# Fitting a minibinder around a tryptophan on a GAF domain

A tryptophan sits on one helix of this target, a GAF domain-containing protein from Alphaproteobacteria, offering its broad ring to a partner. The binding site also takes in neighbouring helices, a strand and a glycine-containing loop.

Target sequence: MSPTSATFPTIAAHPADHAAIQATLDTLRQTLGMEVAYLSEFVQDRAVFRAVSAPGLEAMISPSQSMDLREVYCKHILDGGLPNLITDTGDHAIAVDLPITQMIPIGSHLSVPIHRADGSVFGMFCFLSRHPRPDLGPDALDMVWSGSAQVAMRIAAHESDAA

The starting design was a three-helix minibinder of 79 residues: MTREEFEAFHARNHALFMKQHLEAYAAYMKRVEGFPDLDEILNPPAAKQALKDFNKRDGELYEKYYIPVNRAKEELKKQ

Computed backbone of the complex, before any changes:
């Protein structure tokens, strides 16, 4: 059995739900003025990009690409070492030390976890820009939590049907 | 404290945080299940209040379980 066909293909096999997740990413990315938005799924020790909104930056980040969980912000956010809203990555030593911060680059980062119905972490719902965004505040984080709830409902519905 | 002791402290606090965070998250998701679309979840006062309650609880859990871990980590770096 292929691990990739058993995880997110449930969403991909339901085009209307995939389109809705993509639209949520697109709408929130535009509303927040961020350059990249994505939904990742954790598969073993990898963060797999399942949906991406990154106009003009597709060469850097595309669906089905993956990164080692130790090299992305999400593990540190889940461990309590980095906050969900980072208006300037230069203010956080952990962020500065991550190679991805220099590669894109990442100047601001905002993300929240997506939980499965059983409480395990499906992945992360993430927004970033190459420049610091000192204008972002709690309202931006609230908007991302709200969007993540919509995404989590769709994932939970499909995983329940597949079980 | 030793690195091993710190790792055990962090793991214990992470587990306590996650258990209570997931309880708060489940309560939030239950309160917003009637707003299945993005435009429906952003505007109603009930959905906004559910999110406010969740964020307050999650912040309290962060203070209780992660702030002590982060302080201990900084102290360990000084060794």
């Amino acid at each position: 059995m292929s691990p990739t066909s058993a995880t997110f293909p449930t969403i991909a096999a339901h085009p209307a739900d995939h389109a809705a997740i993509q639209a949520t990413l697109d709408t929130l990315r535009q509303t927040l003025g961020m350059e990249v938005a994505y939904l990742s799924e954790f598969v073993q020790d990898r963060a797999v990009f399942r949906a991406v909104s990154a106009p003009g930056l597709e060469a850097m980040i595309s669906p089905s690409q993956s990164m080692d969980l130790r090299e992305v912000y999400c593990k540190h956010i889940l461990d309590g070492g980095l906050p969900n809203l980072i208006t300037d990555t230069g203010d956080h030593a952990i962020a500065v030390d991550l190679p991805i911060t220099q590669m894109i680059p990442i100047g601001s980062h905002l993300s929240v976890p997506i939980h499965r119905a059983d409480g395990s972490v499906f992945g992360m719902f993430c927004f970033l820009s190459r420049h610091p965004r000192p204008d972002l505040g709690p309202d931006a984080l609230d908007m991302v939590w709200s969007g993540s709830a919509q995404v989590a409902m769709r994932i939970a519905a499909h995983e329940s049907d597949a079980a | 404290m030793t690195r091993e002791e710190f790792e055990a402290f962090h793991a214990r606090n992470h587990a306590l945080f996650m258990k209570q965070h997931l309880e708060a998250y489940a309560a939030y998701m239950k309160r917003v299940e009637g707003f299945p679309d993005l435009d429906e979840i952003l505007n109603p006062p009930a959905a906004k209040q559910a999110l406010k309650d969740f964020n307050k609880r999650d912040g309290e859990l962060y203070e209780k379980y992660y702030i002590p871990v982060n302080r201990a980590k900084e102290e360990l770096k000084k060794q």

None of these binders was made in a laboratory, and every structure and outcome here is a computed prediction. Each variant was built from the best design so far and ranked against it.

## 1. His14 to Trp and Tyr25 to Lys

Both replacements were in the binder's first helix, where His14 grazed the target's Leu78 and Asp79, and Tyr25 lay against its His115 and Trp145. The pair was predicted to be strongly deleterious, and the starting design stayed.

The variant could not be placed reliably on the target. A flexible, charged lysine is probably a poor substitute for a ring resting on other rings, but the bulky new tryptophan could also have been responsible.

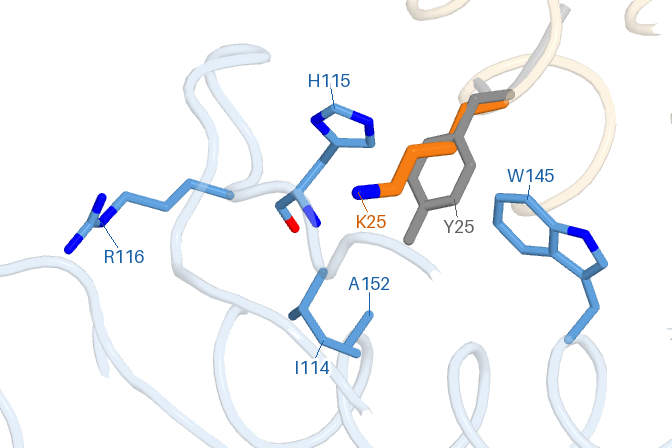
Tyr25 to Lys, overlaid on the earlier pose, with the old side chain gray, the new one orange and target residues, including His115 and Trp145, blue. Only one of the repeated predictions is pictured each time, with dashes for its possible hydrogen bonds; the discussion ignores those that don't recur across predictions.

## 2. Tyr28 to Phe

Further along the first helix, Tyr28 rested on the target's Ala149. Replacing it with phenylalanine was predicted to be beneficial, and this became the best design so far.

Phe28 kept the alanine contact. Elsewhere, binder Tyr62 reached target Pro83, and binder Leu38 traded target Thr24 for Ser146. A ring without a hydroxyl may suit the nonpolar alanine in this setting, though the contacts give no clear explanation.

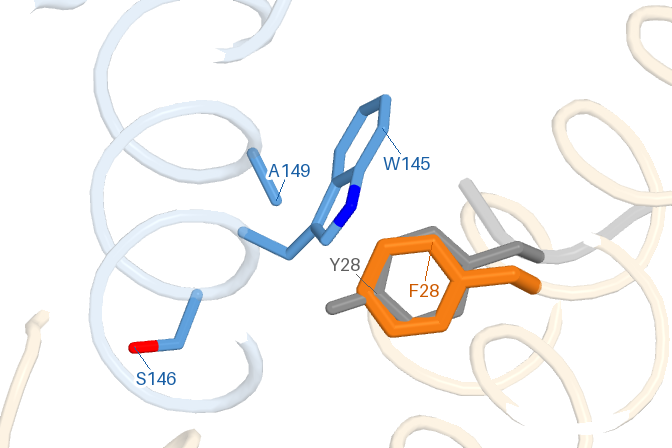
Tyr28 to Phe beside the target's Trp145, Ser146 and Ala149.

## 3. Asp37 to Thr and Ile41 to Leu

Asp37, in a binder loop, had formed a salt bridge with target Arg154 in the starting model but now only brushed Gln150. Ile41, in the second helix, pressed against target Ser146 and Gln150. The prediction for the two replacements was beneficial, and both were carried forward.

Thr37 and Leu41 touched the same partners as their predecessors, while binder Leu38 regained target Thr24. Leucine generally suits a helix better than isoleucine, which may have helped, but neither change was tried alone.

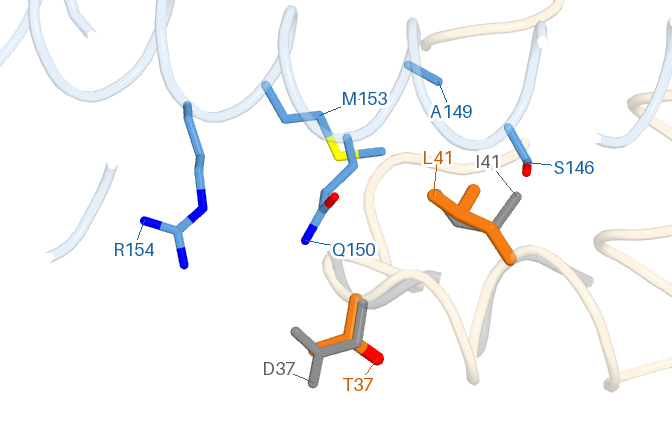
Ile41 to Leu and Asp37 to Thr near the target's Ser146, Gln150, Met153 and Arg154.

## 4. Leu41 to Ser and Asn55 to Ile

Leu41 sat against target Ser146 and Gln150. Asn55, in the binder's third helix, touched target Leu141 and hydrogen-bonded to Asp142 and the backbone of Pro138. This variant was predicted to be strongly deleterious and was dropped.

No dependable binding arrangement emerged. Serine gives up most of leucine's packing surface, and isoleucine's side chain cannot form hydrogen bonds, so either loss could have mattered.

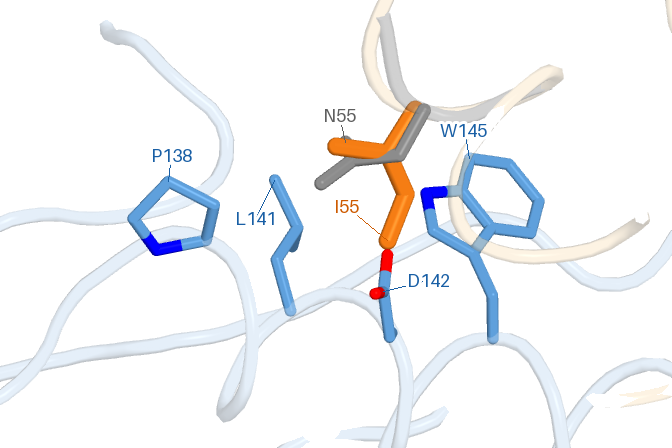
Asn55 to Ile, overlaid on the earlier pose, with the target's Pro138, Leu141, Asp142 and Trp145.

## 5. Phe54 to Met and Asn55 to Trp

Phe54 leaned on the target's Trp145, next to the hydrogen bonds from binder Asn55 to target Pro138 and Asp142. Changing both neighbours was predicted to be highly deleterious, and neither replacement was kept.

The variant's position on the target was too uncertain to read contacts from. Methionine removes an aromatic partner for Trp145, while a tryptophan at 55 might crowd the target helix. Their effects could not be separated.

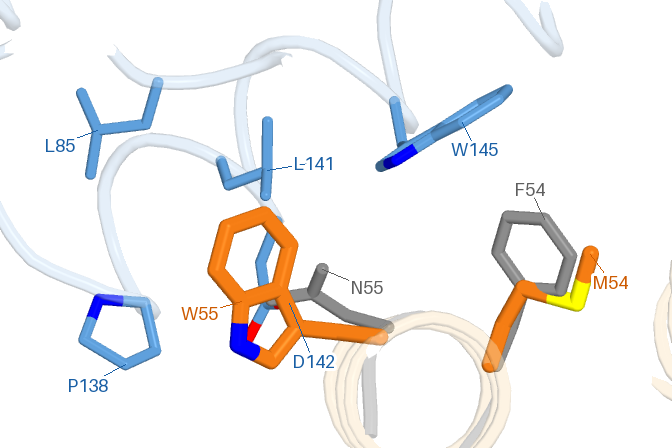
Asn55 to Trp and Phe54 to Met, overlaid on the earlier pose, near the target's Leu141, Asp142 and Trp145.

## 6. Leu51 to Asn

Leu51, in the third helix, contacted the target's Asp142, Trp145 and Ser146. Asparagine, similar in size but polar, was predicted to be neutral, so the leucine stayed.

Asn51 lay against Asp142 and hydrogen-bonded to its backbone and to Ser146, while binder Leu38 and Leu42 lost touch with that serine. The new bonds may have offset lost packing, or the leucine may have contributed little to begin with.

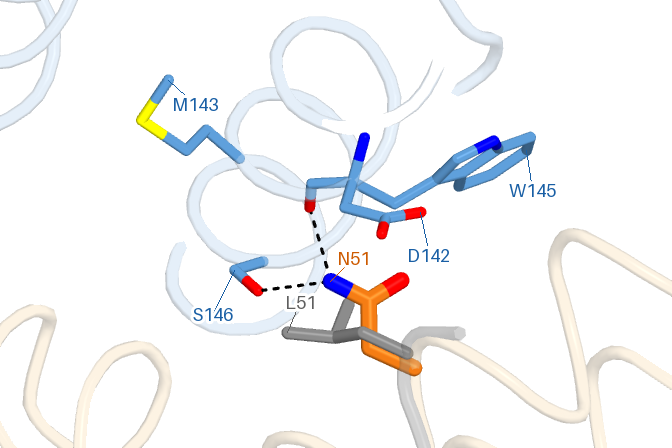
Leu51 to Asn among the target's Asp142, Met143, Trp145 and Ser146.

## 7. Leu38 to Arg

From the second helix, Leu38 nestled among target Thr24, Thr27, Leu28 and Ser146. Arginine here was predicted to be severely deleterious and was rejected.

Arg38 made no lasting contact with the target. The threonine methyl groups and target leucine offer a largely nonpolar seat, which probably cannot accommodate a long, charged side chain.

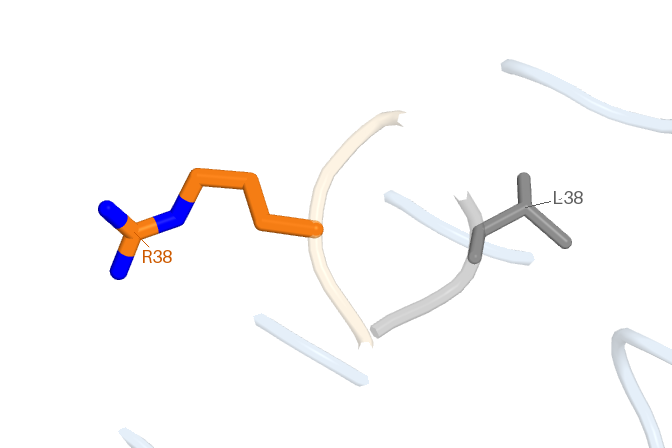
Leu38 to Arg, with the earlier binder overlaid on the variant's pose and no target residue in view.

## 8. Tyr62 to Leu

Tyr62, in the third helix, covered Gly80, Leu82 and Pro83 in the target's loop and hydrogen-bonded to the Gly80 backbone. The predicted effect of leucine was strongly deleterious, so tyrosine remained.

Leu62 found no consistent partner, and binder Leu38 and Leu51 both slipped away from target Ser146. Hydrophobicity alone seemed insufficient, probably because leucine lacks the reach and flat face of an aromatic ring.

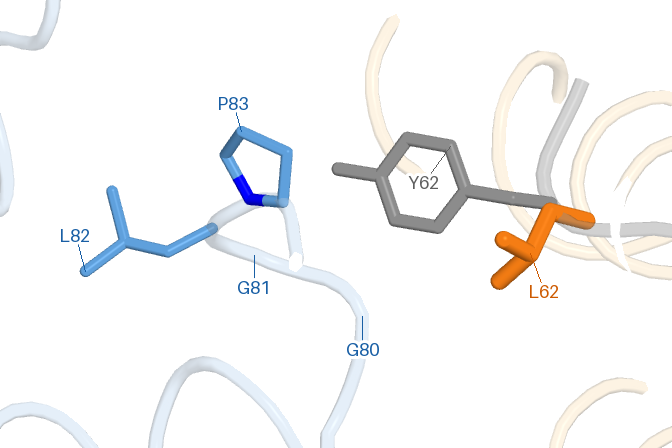
Tyr62 to Leu beside the target loop from Gly80 to Pro83.

## 9. Phe28 to Leu and Pro36 to Val

Phe28 rested on target Ala149, while Pro36, in the binder loop, skimmed target Gln150 and Met153. Together the replacements were predicted to be neutral, and they were not adopted.

Leu28 had no persistent contact, Val36 only brushed Gln150, and binder Leu42 lost target Ser146. The ring at 28 therefore looked dispensable, unless the valine compensated for its loss.

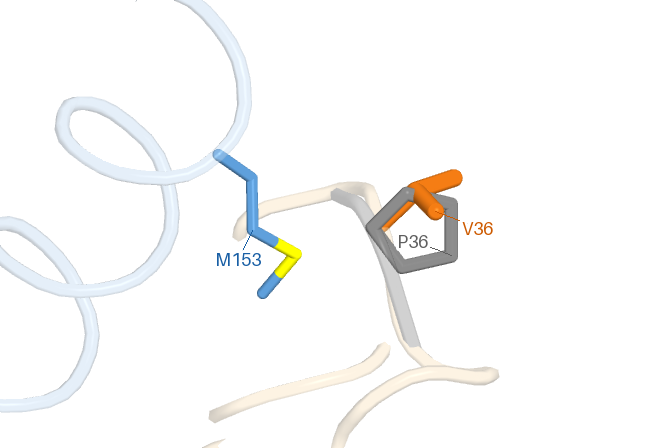
Pro36 to Val near the target's Met153.

## 10. Leu51 to Ala

This variant cut Leu51, which lay against target Asp142, Trp145 and Ser146, back to a methyl side chain. It was predicted to be beneficial and became the best design so far.

Ala51 itself scarcely reached Asp142 and Ser146. However, binder Phe28 and Asn55 now met Trp145, and binder His21 shifted its packing from that ring to target His115. Contacts from binder Met29 to target Met153 and binder Leu38 to Ser146 disappeared. Removing bulk plausibly let the surrounding side chains settle better around the tryptophan.

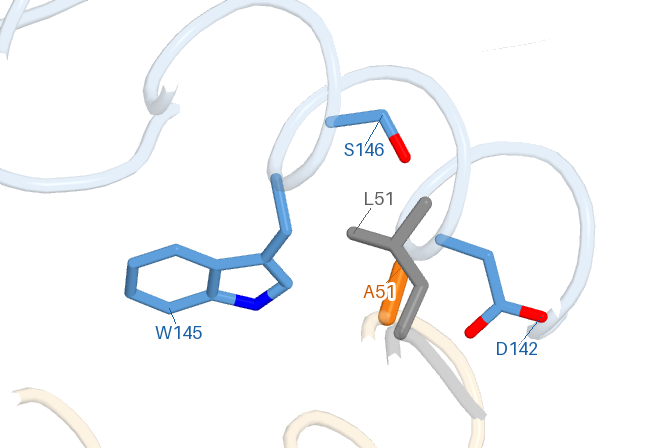
Leu51 to Ala facing the target's Asp142, Trp145 and Ser146.

## 11. Lys52 to Ala

The next binder residue, Lys52, formed a salt bridge with target Asp139. Alanine was predicted to be neutral, leaving the best design so far unchanged.

Ala52 only grazed target Asp142, and binder His21 regained Trp145 on the target. The salt bridge apparently added little, as is common when water competes for both charges.

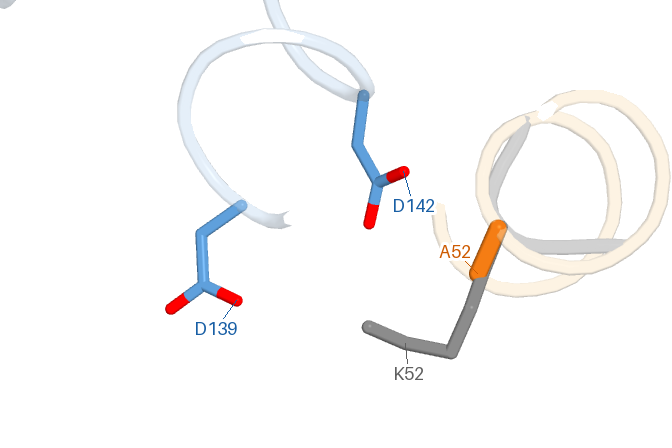
Lys52 to Ala near the target's Asp139 and Asp142.

## 12. Pro36 to Thr

Pro36 had only glancing contact with target Gln150 and Met153. Threonine came out neutral in the prediction and was not kept.

Thr36 touched the same residues just as lightly. Contacts shifted elsewhere, including a new hydrogen bond from the binder's Leu41 backbone to target Ser146, without net benefit. Position 36 probably lies too near the rim to matter much.

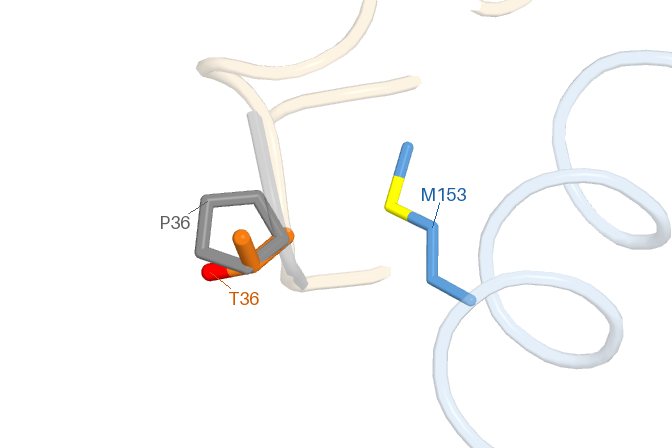
Pro36 to Thr beside the target's Met153.

## 13. Tyr66 to Ser

Tyr66, a helical turn beyond Tyr62, lay over target Asp79 and Gly80. Shrinking it to serine was predicted to be neutral, and tyrosine was retained.

Ser66 still touched Gly80, while binder His14 picked up Asp79. That handover may explain why this ring could be spared.

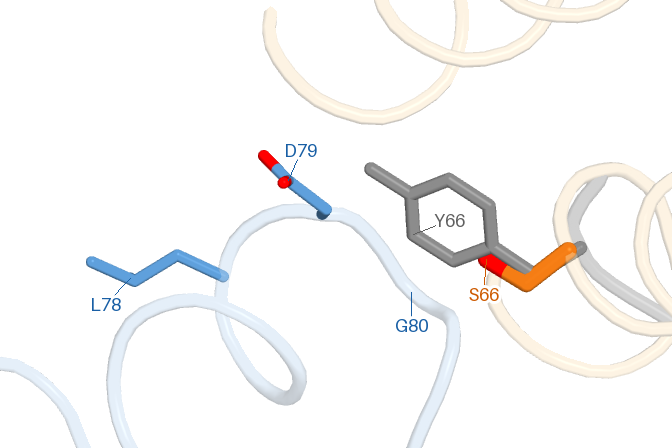
Tyr66 to Ser alongside the target's Leu78, Asp79 and Gly80.

## 14. Phe28 to Tyr and Asn55 to Arg

Phe28 now touched target Trp145 and Ala149. Asn55 contacted target Leu141 and Trp145 and kept its hydrogen bonds to Pro138 and Asp142. The combination was predicted to be neutral and was set aside.

Tyr28 stayed on Ala149 and hydrogen-bonded to the Trp145 backbone. Arg55 stretched along Pro138, Leu141 and Trp145 and formed a salt bridge with Asp142. Having a partner for its hydroxyl may have made tyrosine acceptable here, although this pair alone could hide opposing effects.

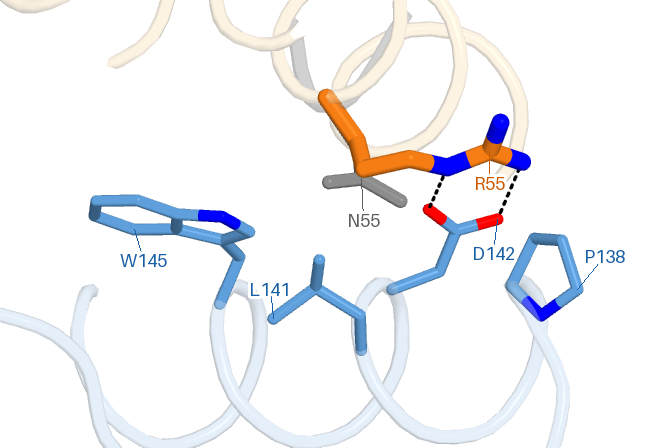
Asn55 to Arg in the double replacement, with the target's Pro138, Leu141, Asp142 and Trp145.

## 15. Asn55 to Arg

Here Asn55, with its hydrogen bonds to target Pro138 and Asp142, was replaced on its own. The predicted effect was neutral, so asparagine stayed.

Arg55 made the same contacts as in the previous variant, and in both, binder Tyr62 lost target Leu82. The salt bridge and packing probably stood in for asparagine's hydrogen bonds. The comparison also suggested that restoring Tyr28 had cost little in this background.

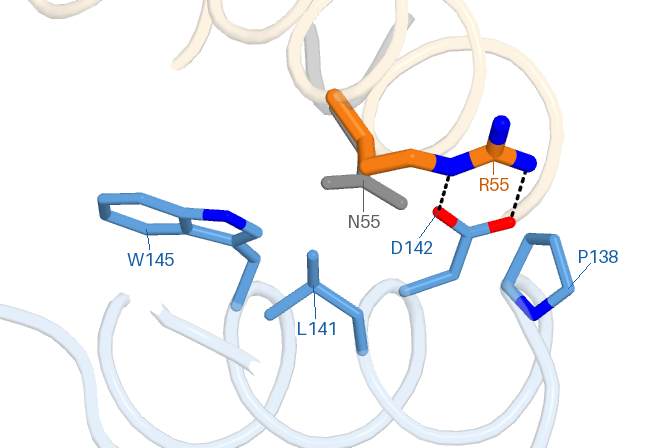
Asn55 to Arg alone, with the target's Pro138, Leu141, Asp142 and Trp145.

## 16. Tyr62 to Trp

Tyr62 spanned target Gly80, Leu82 and Pro83 and hydrogen-bonded to the glycine's backbone. Tryptophan was predicted to be neutral and was not carried forward.

Trp62 kept the packing without that bond, and binder Asn55 gained a hydrogen bond to target Trp145. Taken with the leucine variant, this suggested that a broad aromatic surface matters more here than the hydroxyl.

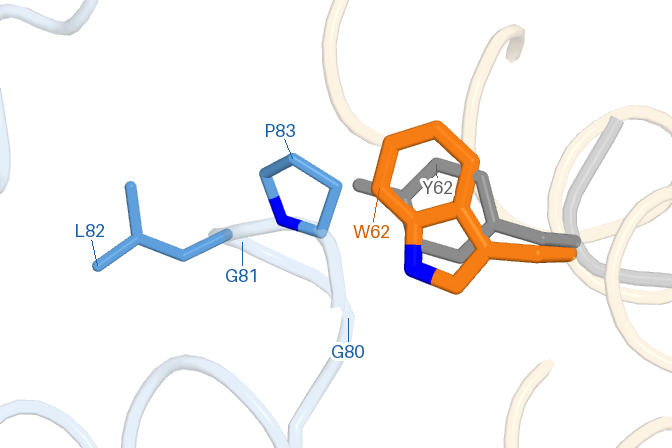
Tyr62 to Trp against the target loop from Gly80 to Pro83.

## What this target wants from a binder

The best design overall was variant 10, carrying Tyr28 to Phe, Asp37 to Thr, Ile41 to Leu and Leu51 to Ala. Together these were predicted to be strongly beneficial relative to the start, and the interface was modelled with confidence.

Final sequence: MTREEFEAFHARNHALFMKQHLEAYAAFMKRVEGFPTLDELLNPPAAKQAAKDFNKRDGELYEKYYIPVNRAKEELKKQ

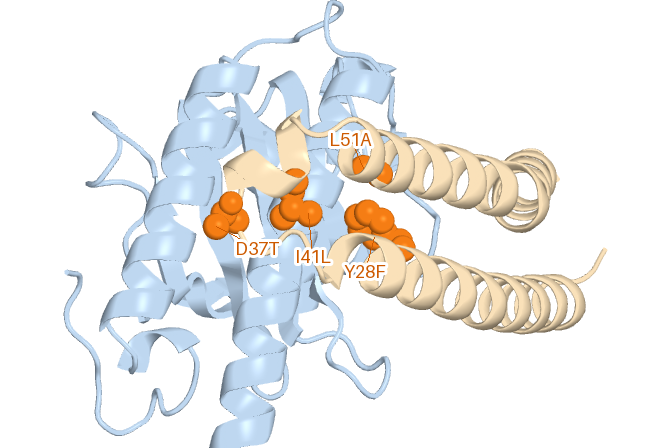
The final complex, with the target pale blue, the binder pale orange and side chains that differ from the start as orange spheres.

The predictions most clearly favor a nonpolar side chain such as leucine at binder position 38, against target Thr24, Thr27 and Leu28, and a large aromatic at 62, over the target's Gly80 loop. Near target Trp145, they favor a small residue at binder position 51 and accept asparagine or arginine at 55 as a polar partner for target Asp142. They also support keeping binder Tyr25, Phe54 and Leu41, although that evidence came only from paired replacements.

Phenylalanine was preferred at binder position 28, but not in every background, and positions 36, 52 and 66 tolerated the changes tried. The predictions argue against arginine at 38, losing the ring at 62 and, less certainly, removing the rings at 25 and 54 or placing a bulky hydrophobic residue at 55.